# Mutating a minibinder against RlpA

The target, from the bacterial endolytic peptidoglycan transglycosylase RlpA: MHGRPGRRSGPKDRDNRAGSASYYANRFQGRKTASGRPYHKDAMTAAHRTLPLGTWVRVTSVRNNRSVVVQINDRGPYYGGRIIDLSRAAATELDMLHSGTARVRLEVLPEPQETGPAPDRSDLIVAFN

The starting design, a helical minibinder of 74 residues: SEEDERRVQELLGRVGPLEYAVEDYDELSERQLETMIADLEEVIRLTDDPAVRDYAARHREEAVEALEKKRAAR

Structure prediction before any mutation:
Amino acid sequence: MHGRPGRRSGPKDRDNRAGSASYYANRFQGRKTASGRPYHKDAMTAAHRTLPLGTWVRVTSVRNNRSVVVQINDRGPYYGGRIIDLSRAAATELDMLHSGTARVRLEVLPEPQETGPAPDRSDLIVAFN
Amino acid sequence: SEEDERRVQELLGRVGPLEYAVEDYDELSERQLETMIADLEEVIRLTDDPAVRDYAARHREEAVEALEKKRAAR
Repeated sequence: MHGRPGRRSGPKDRDNRAGSASYYANRFQGRKTASGRPYHKDAMTAAHRTLPLGTWVRVTSVRNNRSVVVQINDRGPYYGGRIIDLSRAAATELDMLHSGTARVRLEVLPEPQETGPAPDRSDLIVAFN
Repeated sequence: SEEDERRVQELLGRVGPLEYAVEDYDELSERQLETMIADLEEVIRLTDDPAVRDYAARHREEAVEALEKKRAAR
């Protein structure tokens, strides 16, 4: 009884997560994120508990079907059913500032450099020729 | 430990509703801020996860700043 009824079409659907999104309060402007870079309210960024920093994610609001693409640069949130904290700019694009939260789905997007020959991107994009 | 992680999750569950109910910690009462600070300090002490510890430290710092501002305005 250990097997889940699995998705047979492929593993990409396993990254399609659903849950509550919130967004950074204004007080966080300029504070350091897990990436080492400061949070900026106008950047299209987000916090996620486990996705690798630098991951691109499409965030779609269930209520209004609006979507935005963000880059994960921070960790958290760690409360309840919240799965992502958006920058203020990203939350604005989803029309969620007045509600404070939105139910969303997440889709991890492929990064173009990941399709190249394997390992260290900074070296291989330039030097592999 | 597992016991410490369960307590960390309980403490974050207490802090989260207050944190996300307001746009700014200045909207919380002194007593709410004091409780939030104590809970976040306990998370920092108990957690083995550096990401959780950094998260808790950031939110604690914010709550301390808000509390000090309220006390200065009295």

The target site included a helical stretch (N26, R27, F28), strand residues (S22, R31 to T33, D85) and a loop carrying D74 to Y79 and R82. It mixed aromatic rings with charged side chains, most of them positive. The binder faced it with helices 1 and 3 and the loop after helix 1. All structures and binding outcomes here were computed by a model rather than measured.

Trial 1. Making the mutations P17D, A51G and E61K in the starting binder gave a predicted loss. P17 had rested against target Y79 and A51 against target R75, while E61 only grazed target R31. The model could not place the variant reliably. A charge beside an aromatic ring or a helix-loosening glycine could have contributed, and the starting design remained the running best.

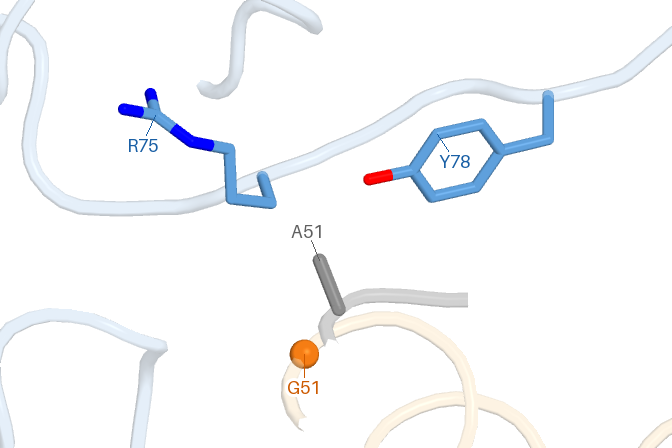
Binder A51G beside target R75 and Y78, with the old side chain gray, the new one orange and target residues blue. These views use one predicted model apiece and draw its polar contacts as dashes; only those that persist from model to model count as bonds in the text.

Trial 2. With Y20W, Y55H and E62Q, computed binding went down. Binder Y20 had lain against target S22, Y79, R82 and D85, hydrogen bonding to D85. Y55 had covered target G76 and Y78, and E62 had formed salt bridges with target R27 and R31. No dependable pose emerged, and the loss could not be assigned to any one mutation.

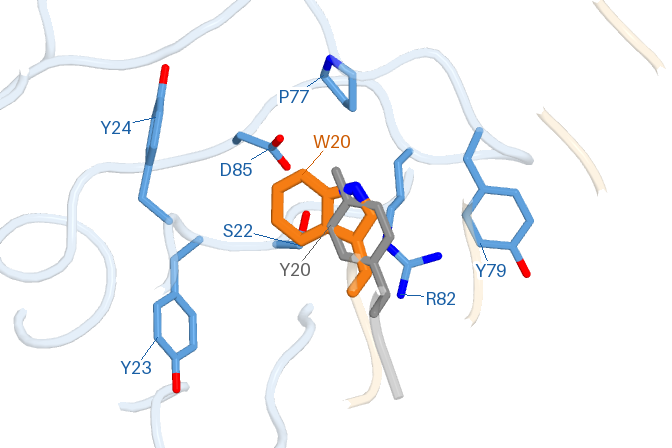
Binder Y20W, laid onto the earlier design's pose, with target residues including S22, Y79, R82 and D85.

Trial 3. E62M alone brought a large predicted gain and became the running best. Methionine, on helix 3, gave up the salt bridges but kept the packing against target R27 and extended it to F28 and R31. Elsewhere, binder E19 and V22 gained backbone hydrogen bonds to target R27, and E23 bonded to the backbone of target N26. A flexible nonpolar chain probably suited the phenyl ring and the arginines' hydrocarbon stems better than a carboxylate did.

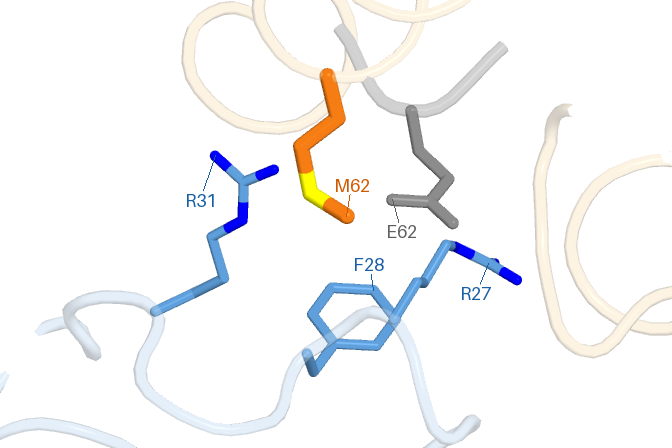
Binder E62M with target R27, F28 and R31.

Trial 4. The variant carrying E19D and M62E was predicted to bind far worse. It had no reliable pose in which to check the backbone bond from position 19 to target R27. Undoing the methionine was the likeliest cause, given trial 3, though the shorter acid at 19 may have added to it.

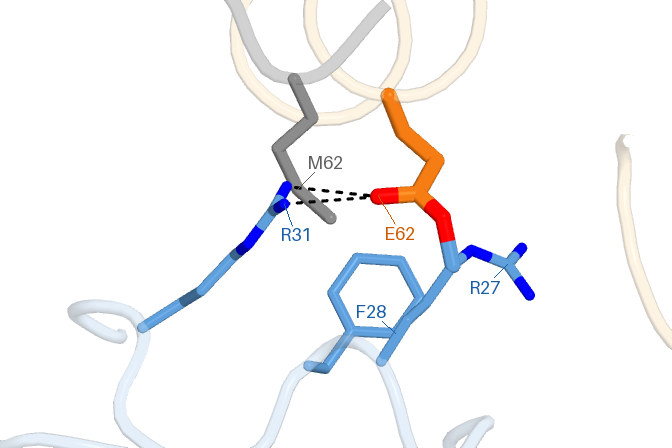
Binder M62E with target R27, F28 and R31.

Trial 5. Q9E, V43I and H59R made the design more likely to bind, by the model, and all three were carried forward. Positions 9 and 43 had no lasting contact with the target before or after. Arginine at 59 leaned on target F28 as histidine had, and neighbouring binder R58 gained packing against target K32. Arginine can pair favorably with an aromatic face, but its contribution was not isolated.

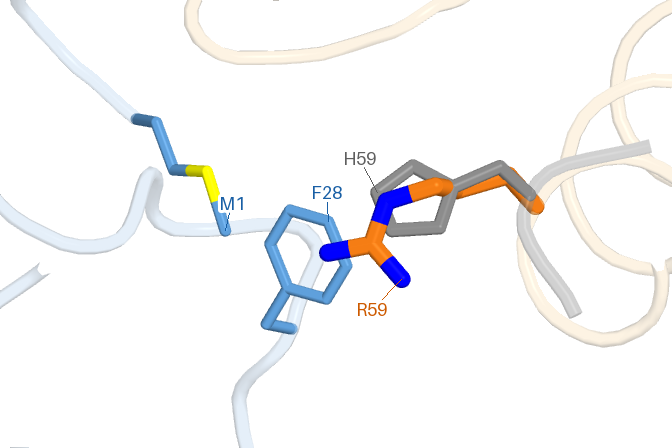
Binder H59R with target M1 and F28.

Trial 6. After V22I, E23H and R59S, computed binding went down sharply. The loop residues V22 and E23 had hydrogen bonded to target R27 and N26 respectively, and R59 had touched target F28. Serine may have been too short to reach that ring, or the loop may have been disturbed. The pose was too uncertain to tell.

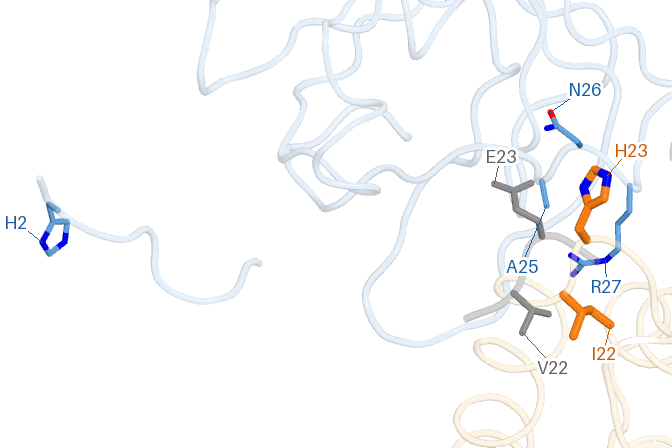
Binder E23H and V22I near target A25, N26 and R27.

Trial 7. M62F produced a large predicted loss. Phenylalanine still met target F28 and R31 but lost methionine's contact with target R27. Being nonpolar was evidently not enough here, perhaps because a rigid ring could not follow the surface as methionine did.

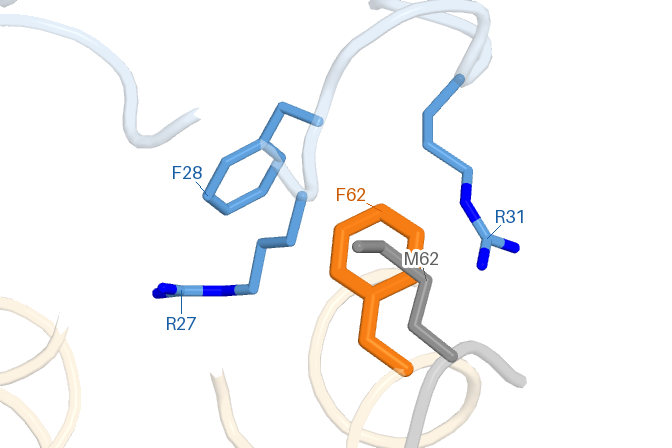
Binder M62F with target R27, F28 and R31.

Trial 8. With M62W, the design was predicted to bind much worse. Tryptophan likewise kept target F28 and R31 and let go of R27, and binder R58 lost its packing against target K32. Of the residues tried at 62, only methionine engaged both R27 and F28 of the target, which suggested that spanning them mattered.

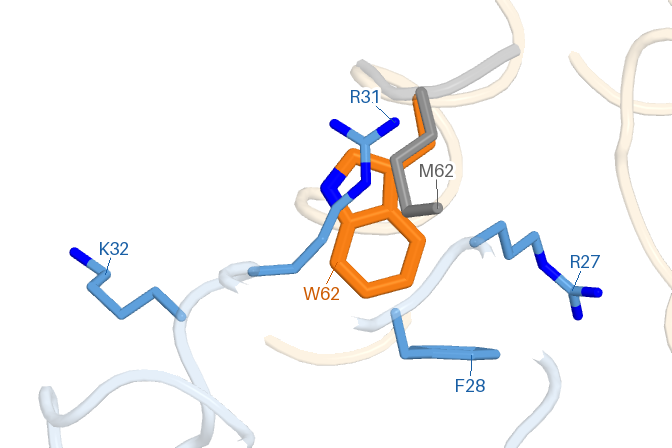
Binder M62W with target R27, F28, R31 and K32.

Trial 9. V22R and E23D left the design far less likely to bind, by the model, which found no convincing placement for it. The original loop had bonded to target N26 and R27. Plausibly, the new arginine was repelled by target R27, or aspartate fell short of the backbone that glutamate had reached.

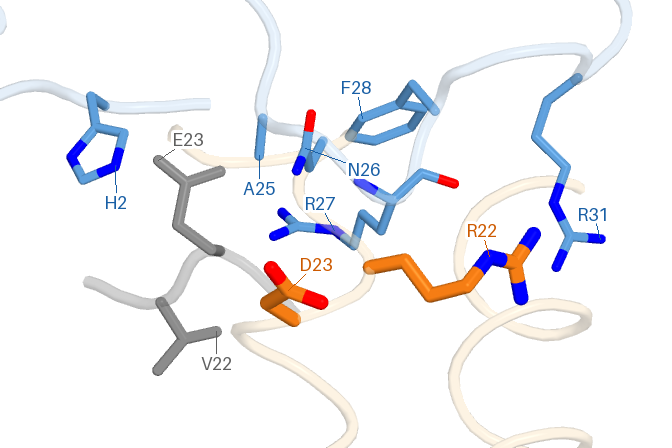
Binder E23D and V22R, laid onto the earlier design's pose, near target N26, R27, F28 and R31.

Trial 10. E23W gave a predicted loss. Tryptophan lay against target Y23 and A25 and made a backbone hydrogen bond to target R27. However, the bond to the backbone of target N26 disappeared, and binder Y20 came away from target S22. The new packing apparently did not repay those losses.

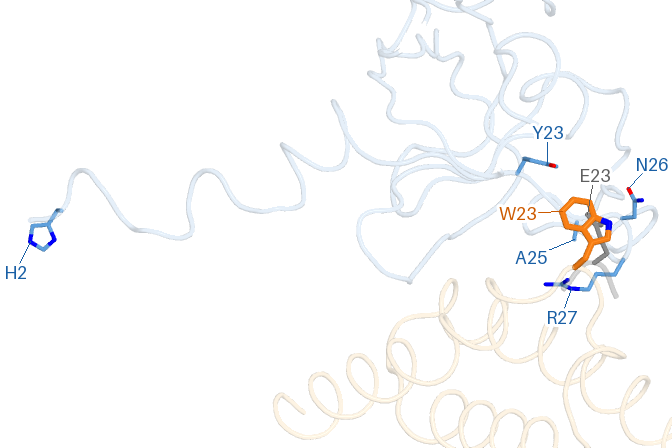
Binder E23W near target Y23, A25, N26 and R27.

Trial 11. Y20V sent computed binding steeply down, leaving no trustworthy pose. Valine lacks both the ring that had packed among target S22, Y79 and R82 and the hydroxyl suited to target D85. Its branched side chain also favors helices less, so both fit and fold may have suffered.

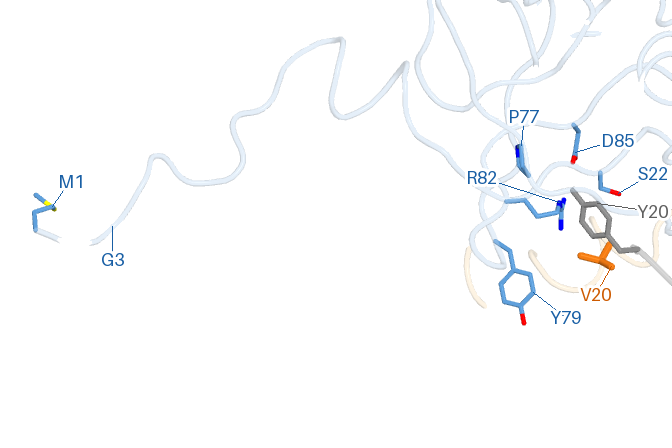
Binder Y20V with target residues including S22, Y79, R82 and D85.

Trial 12. With L40Y and D48E, the design was predicted to bind better and became the running best. Neither position 40, on helix 2, nor position 48, in a loop, touched the target consistently before or after. The contacts did not explain this gain.

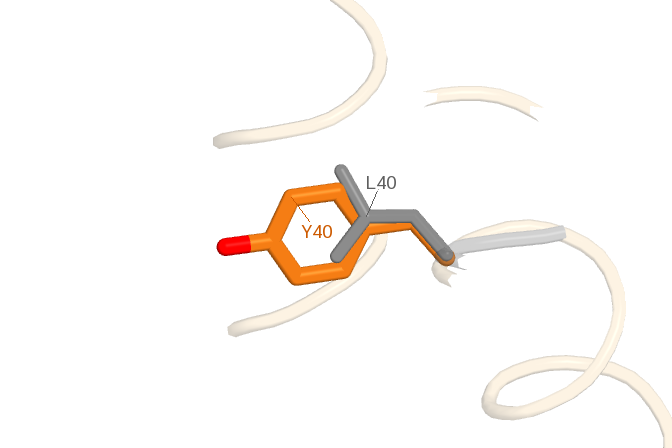
Binder L40Y, with no target residue close enough to be drawn.

Trial 13. Y20L made the design less likely to bind, by the model. Leucine retained packing against target Y79 and R82 but lost S22 and D85, including the hydrogen bond. Binder R59 also came close to the like charge of target R27. Leucine seemed to replace part of tyrosine's nonpolar role and none of its polar one.

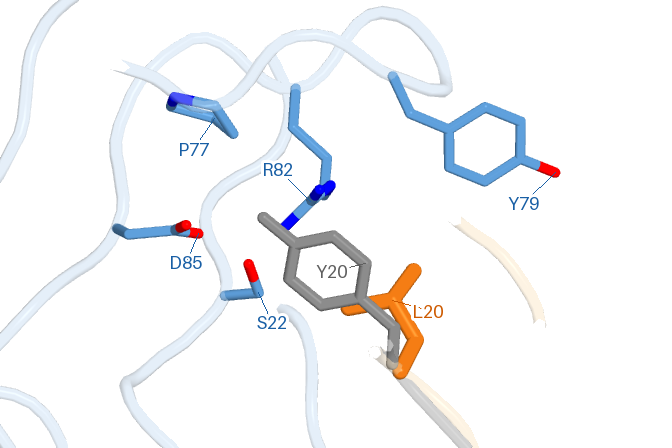
Binder Y20L with target S22, P77, Y79, R82 and D85.

Trial 14. Y20P, D54Y and Y55W together caused a large predicted loss. The pose shifted, and P20 held no stable target contact. Y54 only brushed target K32 to A34, while W55 spread across target G76 to Y79. Binder E19 lost its backbone bond and salt bridge to target R27 and took over from P17 against target Y79, and R59 paired with target D85. Proline may have distorted helix 1 as well as removing the tyrosine, so the wider tryptophan contact could not be judged separately.

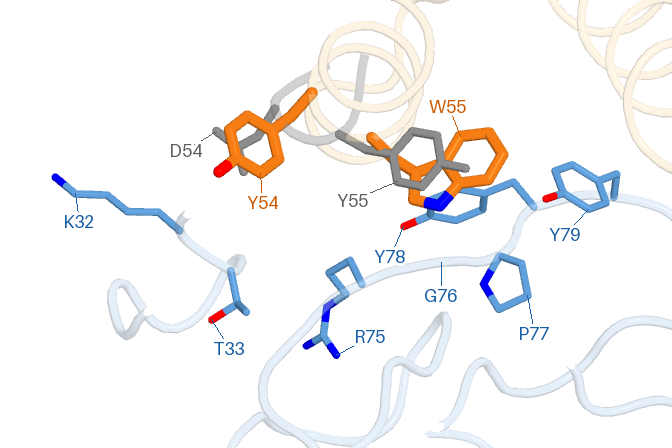
Binder Y55W and D54Y with target K32, T33 and R75 to Y79.

Trial 15. P17A with E19D took computed binding down. Alanine still touched target Y79, and aspartate kept the backbone bond and salt bridge to target R27. Yet binder Y20 lost target S22, and E23 lost a backbone-to-backbone hydrogen bond with target R27. The smaller residues may have preserved their own contacts at their neighbours' expense.

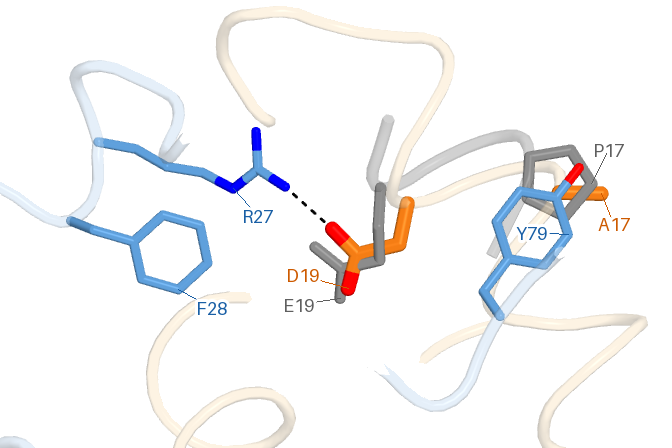
Binder E19D and P17A with target R27, F28 and Y79.

Trial 16. The E19Y and V52F variant was predicted to bind far worse. Y19 kept the backbone bond to target R27 but exchanged the salt bridge for contact with target F28. F52 sat against target Y78 as valine had, while packing against target R75 passed from binder A51 to Y55. Either the lost charge or the added bulk could have been responsible.

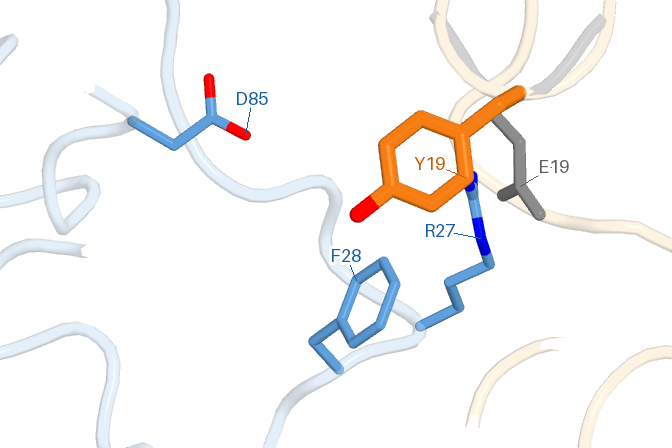
Binder E19Y with target R27, F28 and D85.

Trial 17. Pairing E19Y with D24N resulted in a large predicted loss. Tyrosine again traded the salt bridge to target R27 for packing against F28, and binder E23 lost its backbone bond with target R27. Position 24 only skimmed the target in either form. The shared mutation pointed to glutamate's value at 19, although E19Y was never tested alone.

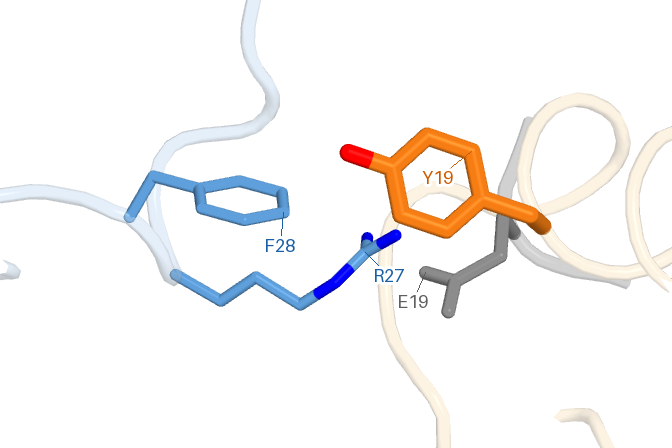
Binder E19Y with target R27 and F28.

The overall best design came from trial 12. It carried Q9E, L40Y, V43I, D48E, H59R and E62M, and was predicted to bind far better than the start.

Its sequence: SEEDERRVEELLGRVGPLEYAVEDYDELSERQLETMIADYEEIIRLTEDPAVRDYAARRREMAVEALEKKRAAR

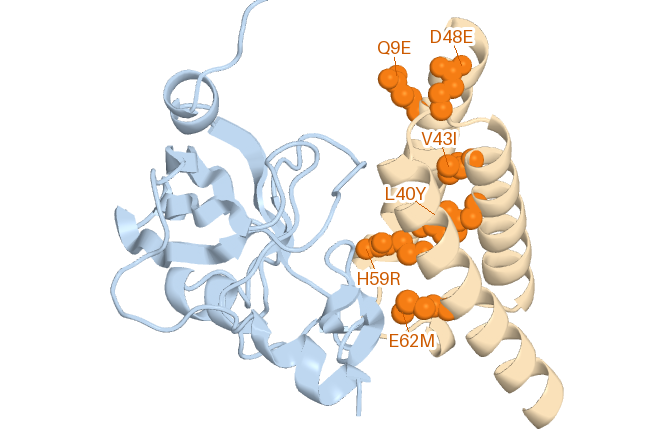
The whole final complex, with the target pale blue, the binder pale orange and the side chains that differ from the start as orange spheres.

Against this target, the predictions favored a binder that gathered around target R27 and F28. The clearest preference was for flexible, nonpolar methionine at binder position 62, over an acid or a large ring. Tyrosine was favored at 20, where it combined packing with a hydrogen bond to target D85, and glutamate was preferred to tryptophan at 23, beside the backbone of target N26. With less certainty, since they changed only alongside other residues, the predictions supported glutamate at 19 facing target R27 and arginine at 59 against target F28.

The rest of the modelled interface relied on nonpolar or aromatic binder residues L12, P17, A51, V52 and Y55 along target R75 to Y79, with V22 and Y25 beside target R27. Binder R58 and E65 supplied opposite charges to target D74 and R31. None of these was tested singly. The predictions argued against aliphatic replacements for binder Y20, and against adding aromatic bulk where it cost an existing hydrogen bond or a contact with target R27.